The binder covered a stretch of β-sheet, with its neighbouring loops and helix edges, on a pyridoxamine 5'-phosphate oxidase family protein from Demequina. All structures and binding outcomes described here were computed, not measured.

Target sequence: MDDRPRRAAVRALLVEAAVWTMATRAEGGALRSRPVTLFADAPEGGADALVLTAASSRKAVDLERWPEVALAGPVPGGWLAAGGTARVIRDPEQVARHVSRLAPGVPAEGVCVLAVTLDEARRWTVLSSDPFDNQVEPLLP

Starting minibinder, 94 residues: MSELSVSIEVLPETPDRFPRRLTLTGVDADKYERRLEALGRQYLDAGQITAATVRRDGDRLTMDMESADPSIDLDAFIAAQVNAIRRDAEAARQ

Backbone model:
């Protein structure tokens, strides 16, 4: 079964917010989160979203050991929550290519790429001014 | 009629301030002033930057942003906004 149309729909929602919360695992079972910028409108290599970040960042180091990731952010009428895995790309030629394509003019030195593939996504839509009046729509799977 | 132009500058840095400037011409200035103000506020609220200021001088918009650390994340944010603006401008010509 080809899931490309469902993934494209999720990616269209991922570009709605400038900033997304990304949650990652850390040593000792801790959960950590921070804001990230997603590049979801030009995905490559099977990823649903790409993140450009510091190669020495805690999120990058932790994801190499514990690749599970969750994302949350606002979308029209509510918010989206998604989960999956990330691969950390450190190969200098691949990093330079992604930086050149996504952020022309930004130096690639000290950068890594997080390639996020989603396997779960749900949309909350607020139906009235009552914050408990909402609908949850599964988008993946 | 102003030509579409989007540029990014690294402004003078100090040990705890890493400022960047996005400059924009050739767009709907009312729409993009409000959009940039909203996006800057969102990034401030998320804790990724420490300051965001949008200024308008005629048909030129600037957005000055600062972070406390050297910031690939800020540069990625700026690049994402540049990409979105170019997409919107190209779509508006159709």
């Amino acid at each position: 079964m080809d899931d490309r149309p469902r993934r494209a729909a999720v990616r269209a929602l991922l570009v709605e917010a400038a900033v997304w919360t990304m949650a990652t695992r850390a040593e000792g079972g801790a959960l950590r989160s921070r804001p990230v910028t997603l590049f979801a409108d030009a995905p490559e290599g099977g990823a649903d979203a790409l993140v450009l970040t510091a190669a020495s960042s805690r999120k990058a180091v932790d994801l190499e050991r514990w690749p599970e990731v969750a994302l949350a952010g606002p979308v029209p009428g509510g918010w989206l929550a998604a989960g999956g895995t990330a691969r950390v790309i450190r190969d200098p030629e691949q990093v330079a290519r992604h930086v050149s394509r996504l952020a022309p003019g930004v130096p690639a030195e000290g950068v890594c790429v997080l390639a996020v593939t989603l396997d779960e996504a749900r949309r909350w839509t607020v139906l009235s001014s009552d914050p408990f009046d909402n609908q949850v729509e599964p988008l993946l799977p | 009629m102003s030509e579409l132009s989007v540029s990014i500058e690294v402004l003078p840095e100090t040990p705890d301030r890493f400022p960047r400037r996005l400059t924009l011409t050739g767009v709907d200035a009312d729409k993009y002033e409000r959009r940039l103000e909203a996006l800057g506020r969102q990034y401030l609220d998320a804790g990724q930057i420490t300051a965001a200021t949008v200024r308008r001088d005629g048909d030129r918009l600037t957005m000055d942003m600062e972070s406390a650390d050297p910031s690939i994340d800020l540069d990625a944010f700026i690049a994402a906004q540049v990409n979105a603006i170019r997409r919107d401008a190209e779509a508006a010509r159709q």

The binder initially met the target mostly through its second helix. Ile72 lay against target Leu52, Thr53, Ala54 and Val111, while Ala76, Ala79 and Ala80 surrounded target Phe39. Asp73 and Arg87 formed salt bridges with target Lys59 and Asp41, respectively. Each variant was built from, and compared with, the best design so far, called the incumbent. Substitutions always refer to the binder.

The Ala46Tyr variant was expected to bind about as well as the starting design, which stayed the incumbent. Ala46, in the first helix, had no persistent target contact, whereas tyrosine reached target Val19. An extra hydrophobic contact thus did not guarantee a gain.

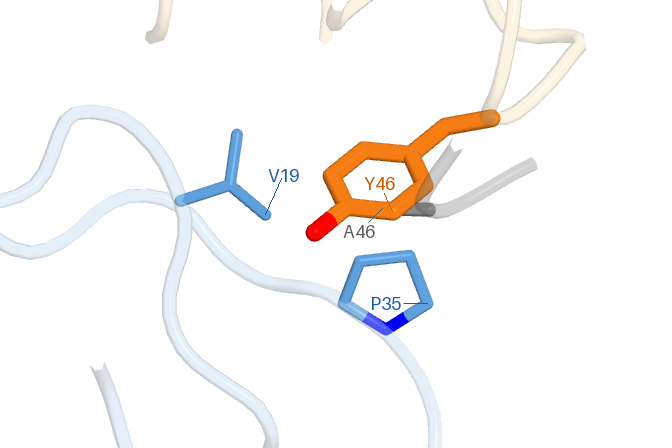
Ala46Tyr is shown near target Val19 and Pro35, with the old side chain gray, the new one orange and target residues blue. Only one of the repeated predictions is pictured each time, with dashes for its possible hydrogen bonds; some don't hold up in repeat predictions, and the text doesn't count them.

With Ile72Met, the modelled complex seemed more loosely bound, and isoleucine was kept. The variant could not be placed reliably on the target. Flexible methionine may have fitted the patch around target Leu52 and Val111 less well than compact, branched isoleucine.

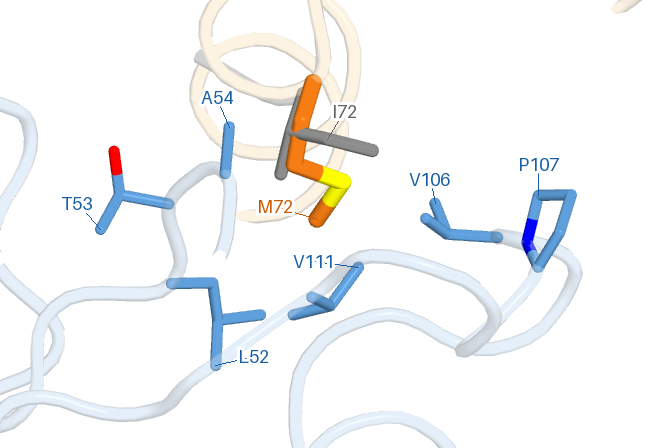
Ile72Met is shown with target Leu52, Thr53, Ala54 and Val111.

Per the model, Ala46Ile/Asp75Tyr probably impaired recognition of the target, so neither substitution was kept. Asp75 had rested against target Val106, and the variant had no dependable binding geometry. A bulky ring might have crowded that loop, but its effect could not be separated from that of Ile46.

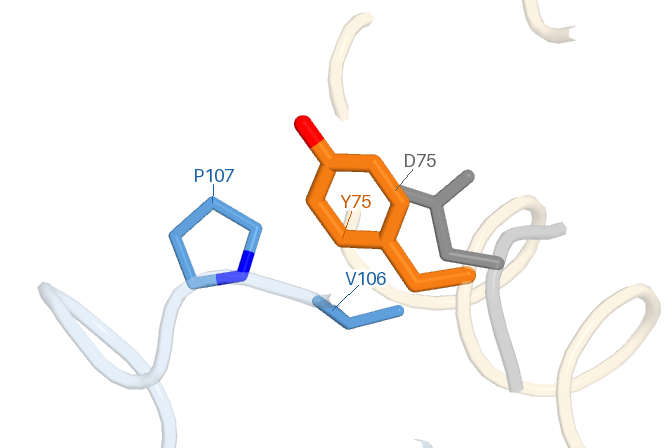
Asp75Tyr is shown beside target Val106 and Pro107.

The Ile8Leu/Phe77Asn variant was predicted to bind far more tightly and became the incumbent. In the first strand, Leu8 grazed target Pro104, Gly105 and Val106, where isoleucine had made no lasting contact. Phe77 had leaned on target Ala18, whereas Asn77 hydrogen-bonded to target Thr37, and binder Gln48 left target Pro35. A smaller polar side chain plausibly suited the threonine hydroxyl, although either substitution could have contributed.

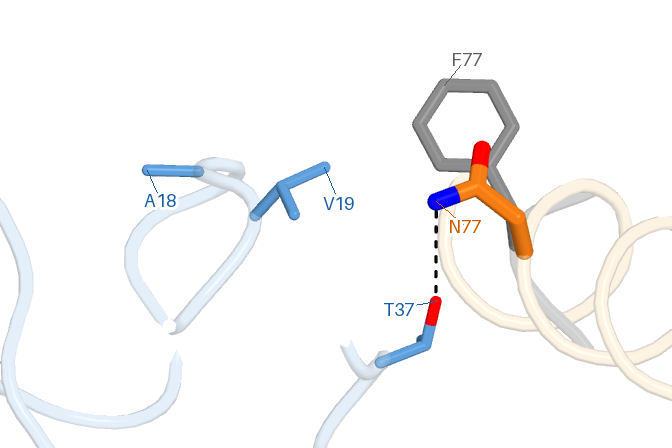
Phe77Asn is shown with target Ala18, Val19 and Thr37.

With Ile72Leu/Ala79Lys, the computed complex seemed far more loosely bound, and the pair was dropped. In the incumbent, Ile72 touched target Thr53, Ala54, Gly110 and Val111, and Ala79 touched target Phe39 and Ala103. The variant's placement was uncertain. A long, charged lysine may have been hard to accommodate in that nonpolar space, and leucine's different branching may also have mattered.

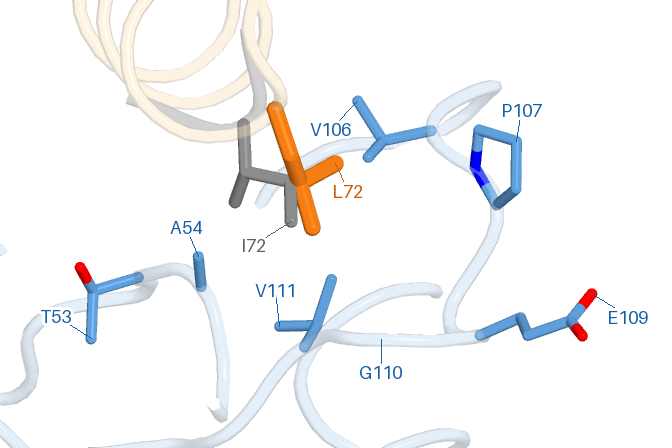
Ile72Leu is shown with target Thr53, Ala54, Gly110 and Val111.

According to the model, Leu8Tyr/Val10Asn probably impaired recognition severely, leaving the incumbent in place. Leu8 had brushed the target loop from Pro104 to Val106, and Val10 had rested on target Pro107. Neither replacement held a contact, although binder Asn77 now also packed against target Thr37. This loop may prefer modest aliphatic partners.

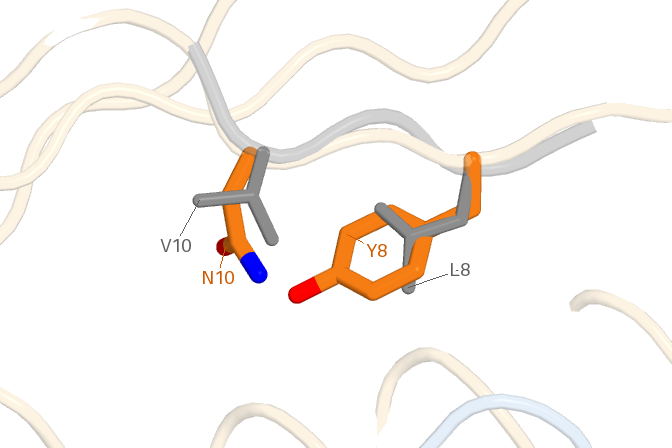
Leu8Tyr and Val10Asn are shown with the old binder overlaid on the new pose.

The Ile72Val/Asn77Phe variant was expected to bind less tightly and was set aside. Val72 occupied much the same patch as isoleucine, touching target Leu52 but no longer Gly110. Phe77 exchanged the hydrogen bond to target Thr37 for packing on target Ala18 and Val19. The result was consistent with asparagine being preferable at 77, though valine's smaller size could also explain it.

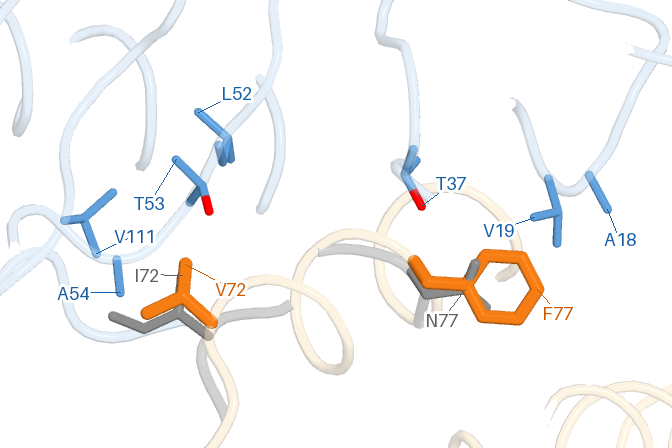
Ile72Val and Asn77Phe are shown with target Ala18, Val19, Thr37, Leu52 and Val111.

With Leu8Gly/Asp73Leu, the predicted complex seemed much looser, and the incumbent stood. No trustworthy arrangement emerged. Leucine could not reproduce Asp73's hydrogen bond to target Thr53 or its salt bridge to target Lys59. Glycine, meanwhile, removed the side chain near the target loop and might have destabilized the binder's own strand.

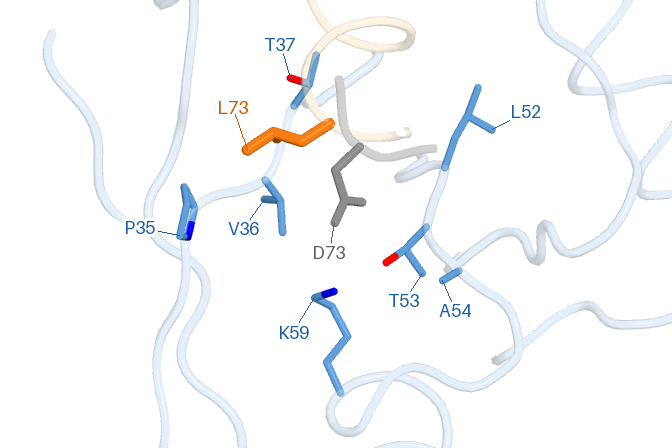
Asp73Leu is shown near target Thr53 and Lys59.

Per the model, Asp69Glu probably enhanced recognition, and it was carried forward. Neither residue at this binder loop position made a sustained target contact. Glutamate kept the charge and added a methylene group, but the contacts did not explain the gain.

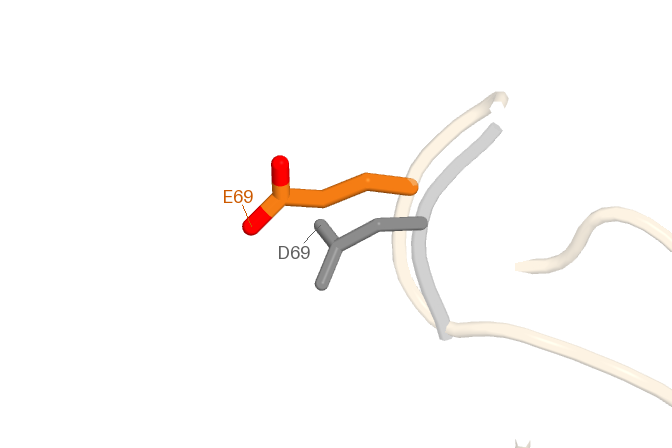
Asp69Glu is shown with no target residue close enough to draw.

The Arg87Leu variant was predicted to bind far less tightly and was discarded. Arginine's salt bridge to target Asp41 gave way to a glancing contact. Binder Asn83 also lost its hydrogen bond to the backbone of target Leu102, and Ile72 lost target Gly110. The charge pair probably helped anchor this end of the helix.

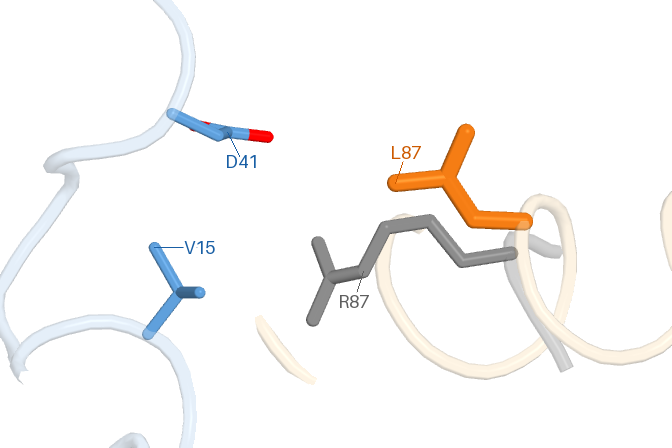
Arg87Leu is shown with target Val15 and Asp41.

With Ile72Asn/Ala80Ile, the modelled complex seemed far more loosely bound, so both were rejected. The new contacts could not be assigned with confidence. Asparagine put a polar amide where isoleucine had met a largely nonpolar patch, and Ile80 added bulk where alanine had fitted against target Phe39. Either could have unseated the helix.

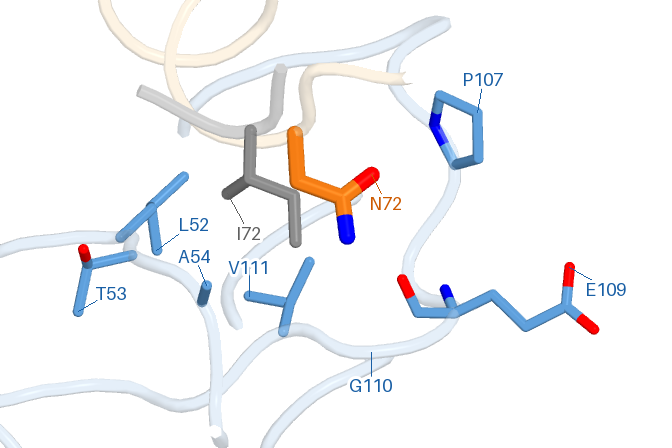
Ile72Asn is overlaid on the earlier design's pose, near target Leu52, Thr53, Ala54 and Val111.

The model suggested that Asp75Met/Asn77Ser probably impaired recognition, and the incumbent was retained. Ser77 kept the hydrogen bond to target Thr37 and packed against it, but Met75 only skimmed target Val106, where aspartate had packed. The binder's first helix gained contacts with target Ala18 and Val19, while Ala79 lost target Phe39 and Ile72 lost target Gly110. The binder may have shifted at the expense of its second helix.

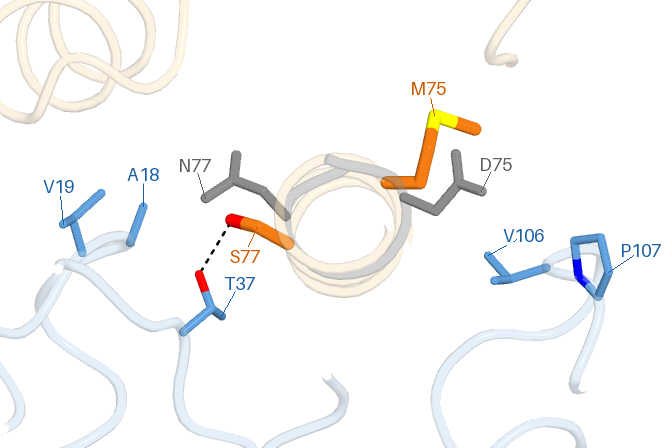
Asp75Met and Asn77Ser are shown with target Ala18, Val19, Thr37 and Val106.

The Ala76Leu/Asn77Leu variant was expected to bind much more weakly and went no further. Its position on the target was unresolved. Leu76 may have been too large for alanine's place against target Phe39, and Leu77 could not supply asparagine's hydrogen bond to target Thr37.

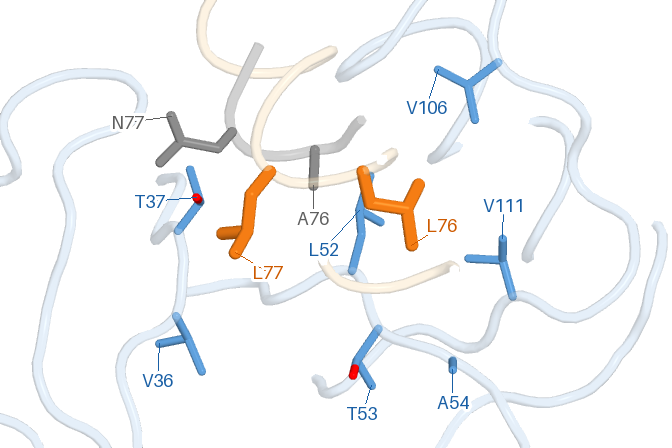
Ala76Leu and Asn77Leu are shown with target Val36, Thr37, Leu52 and Val106.

With Arg87Phe, the computed complex seemed far looser, and arginine stayed. Phenylalanine lost the salt bridge to target Asp41 and found no stable contact instead. Aliphatic and aromatic replacements had now both fared badly, strengthening the inference that the positive charge mattered.

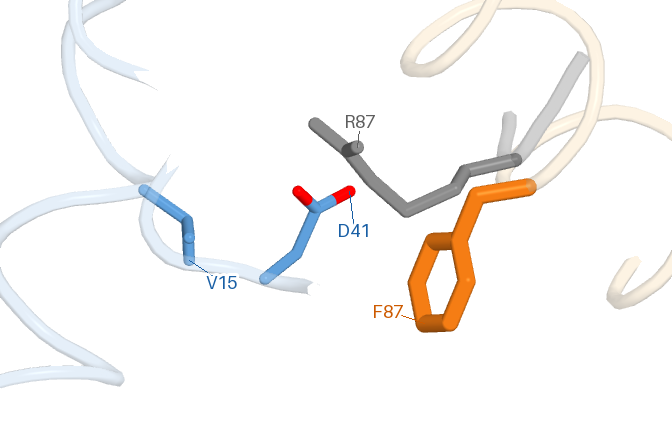
Arg87Phe is shown with target Val15 and Asp41.

Per the model, Ala76Ser/Asn83His probably enhanced recognition, and this variant became the incumbent. Ser76 kept alanine's contact with target Phe39 and added target Thr37. His83 preserved the hydrogen bond to the target Leu102 backbone, added one to target Asp41, and packed against target Phe39, Asp41 and Leu102. Its ring, offering both a flat face and polar nitrogens, plausibly suited this mixed surface, although neither substitution was tested alone. Elsewhere, Val10 gained target Gly105 and Val106, and Ile72 traded target Gly110 for Leu52. Asp73 lost its bonds to target Thr53 and Lys59, suggesting that they were dispensable here.

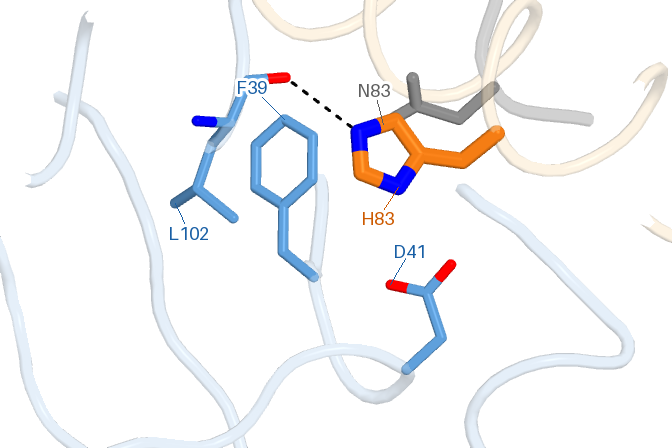
Asn83His is shown with target Phe39, Asp41 and Leu102.

The Val10Thr variant was predicted to bind less tightly, so valine remained. Packing against target Gly105 and Val106 was replaced by hydrogen bonds to the Gly105 backbone. Because threonine and valine are similar in shape, polarity was the likely cause. A hydroxyl must give up water to enter an interface, and new hydrogen bonds do not always repay that cost.

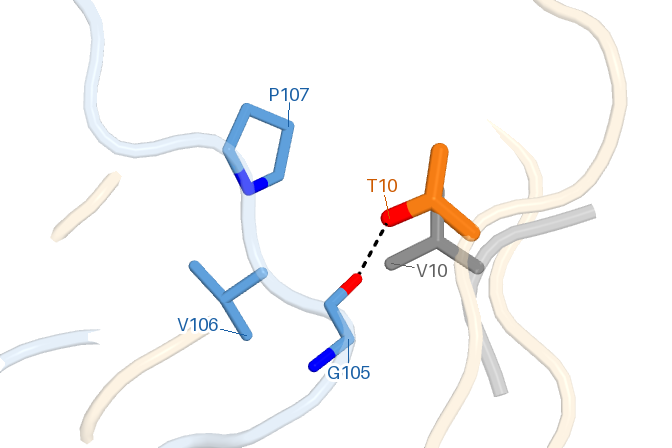
Val10Thr is shown with target Gly105, Val106 and Pro107.

With Ser67Leu, the modelled complex seemed about as tightly bound, and the incumbent was unchanged. This position in the fourth strand engaged the target with neither side chain. Binder His83 lost its packing against target Leu102 without evident penalty.

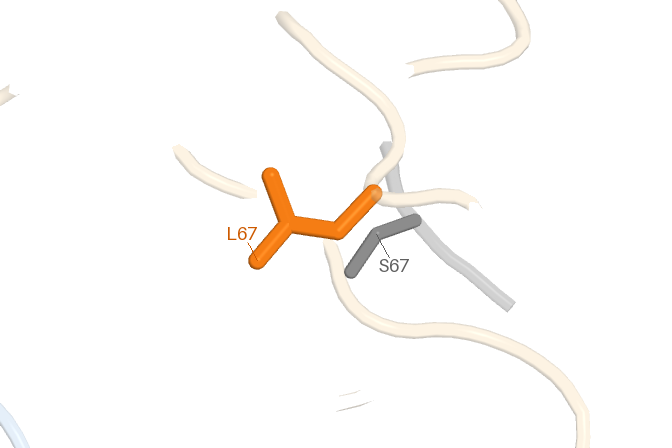
Ser67Leu is shown with no target residue within drawing range.

According to the model, Ile72Tyr/His83Asn probably impaired recognition greatly, and it was not adopted. Tyr72 kept target Ala54 and Val111 and hydrogen-bonded to the target Glu109 backbone, but lost Leu52 and Thr53. Asn83 retained only the bond to the target Leu102 backbone. Binder Ser76 and Asn77 gained hydrogen bonds, while Val10 left the target loop and Arg87 lost its bond to the target Val15 backbone. Again, new polar contacts apparently failed to offset lost packing.

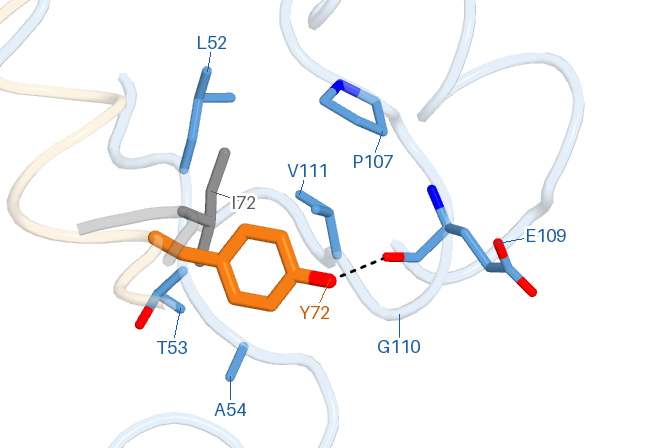
Ile72Tyr is shown with target Leu52, Ala54, Glu109 and Val111.

The Val10Ala/Ala80Ser variant was expected to bind far less tightly and was not kept. It yielded no reliable placement. Alanine shortened the side chain that had met target Gly105 and Val106, and serine introduced a hydroxyl where Ala80 had faced target Phe39. Either might have weakened nonpolar packing.

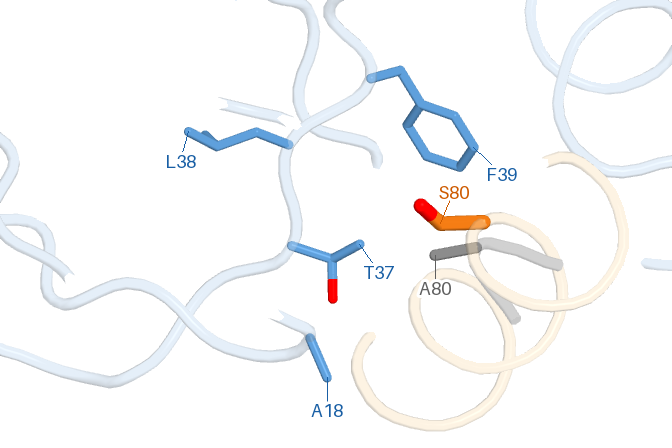
Ala80Ser is shown with target Ala18, Thr37, Leu38 and Phe39.

The best design overall was therefore Ile8Leu/Asp69Glu/Ala76Ser/Phe77Asn/Asn83His. It was predicted to bind far better than the starting design, through a confidently modelled interface.

Final sequence: MSELSVSLEVLPETPDRFPRRLTLTGVDADKYERRLEALGRQYLDAGQITAATVRRDGDRLTMDMESAEPSIDLDSNIAAQVHAIRRDAEAARQ

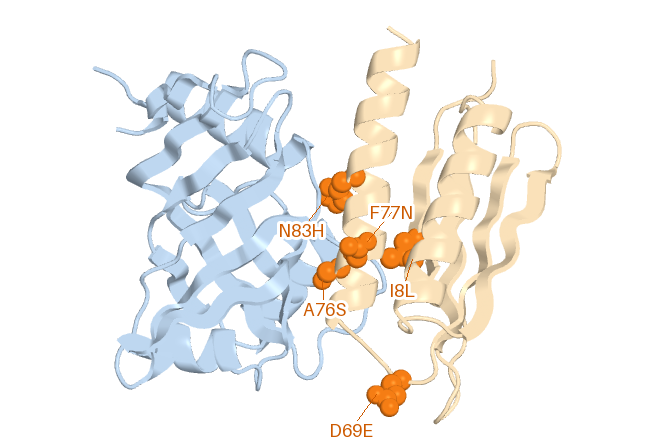
The final complex is shown with the target pale blue, the binder pale orange and the side chains that differ from the start as orange spheres.

Taken together, the predictions favored a binder helix held at both ends, with small side chains between. At one end, Ile72 suited target Leu52, Thr53, Ala54 and Val111; every variant replacing it fared worse, although only methionine was tested alone. In the middle, Ser76, Ala79 and Ala80 left room for target Phe39. At the other end, His83 combined packing with hydrogen bonding, and Arg87 supplied a positive partner for target Asp41. Alongside, nonpolar Val10 joined Asp75 against the target loop around Val106. Leu8 and Asn77 were favored as a pair, and Glu69 on its own, though none held a steady target contact in the final complex. The predictions argued against bulky residues facing target Phe39, hydrophobic replacements for Arg87, and giving up close nonpolar packing for extra hydrogen bonds.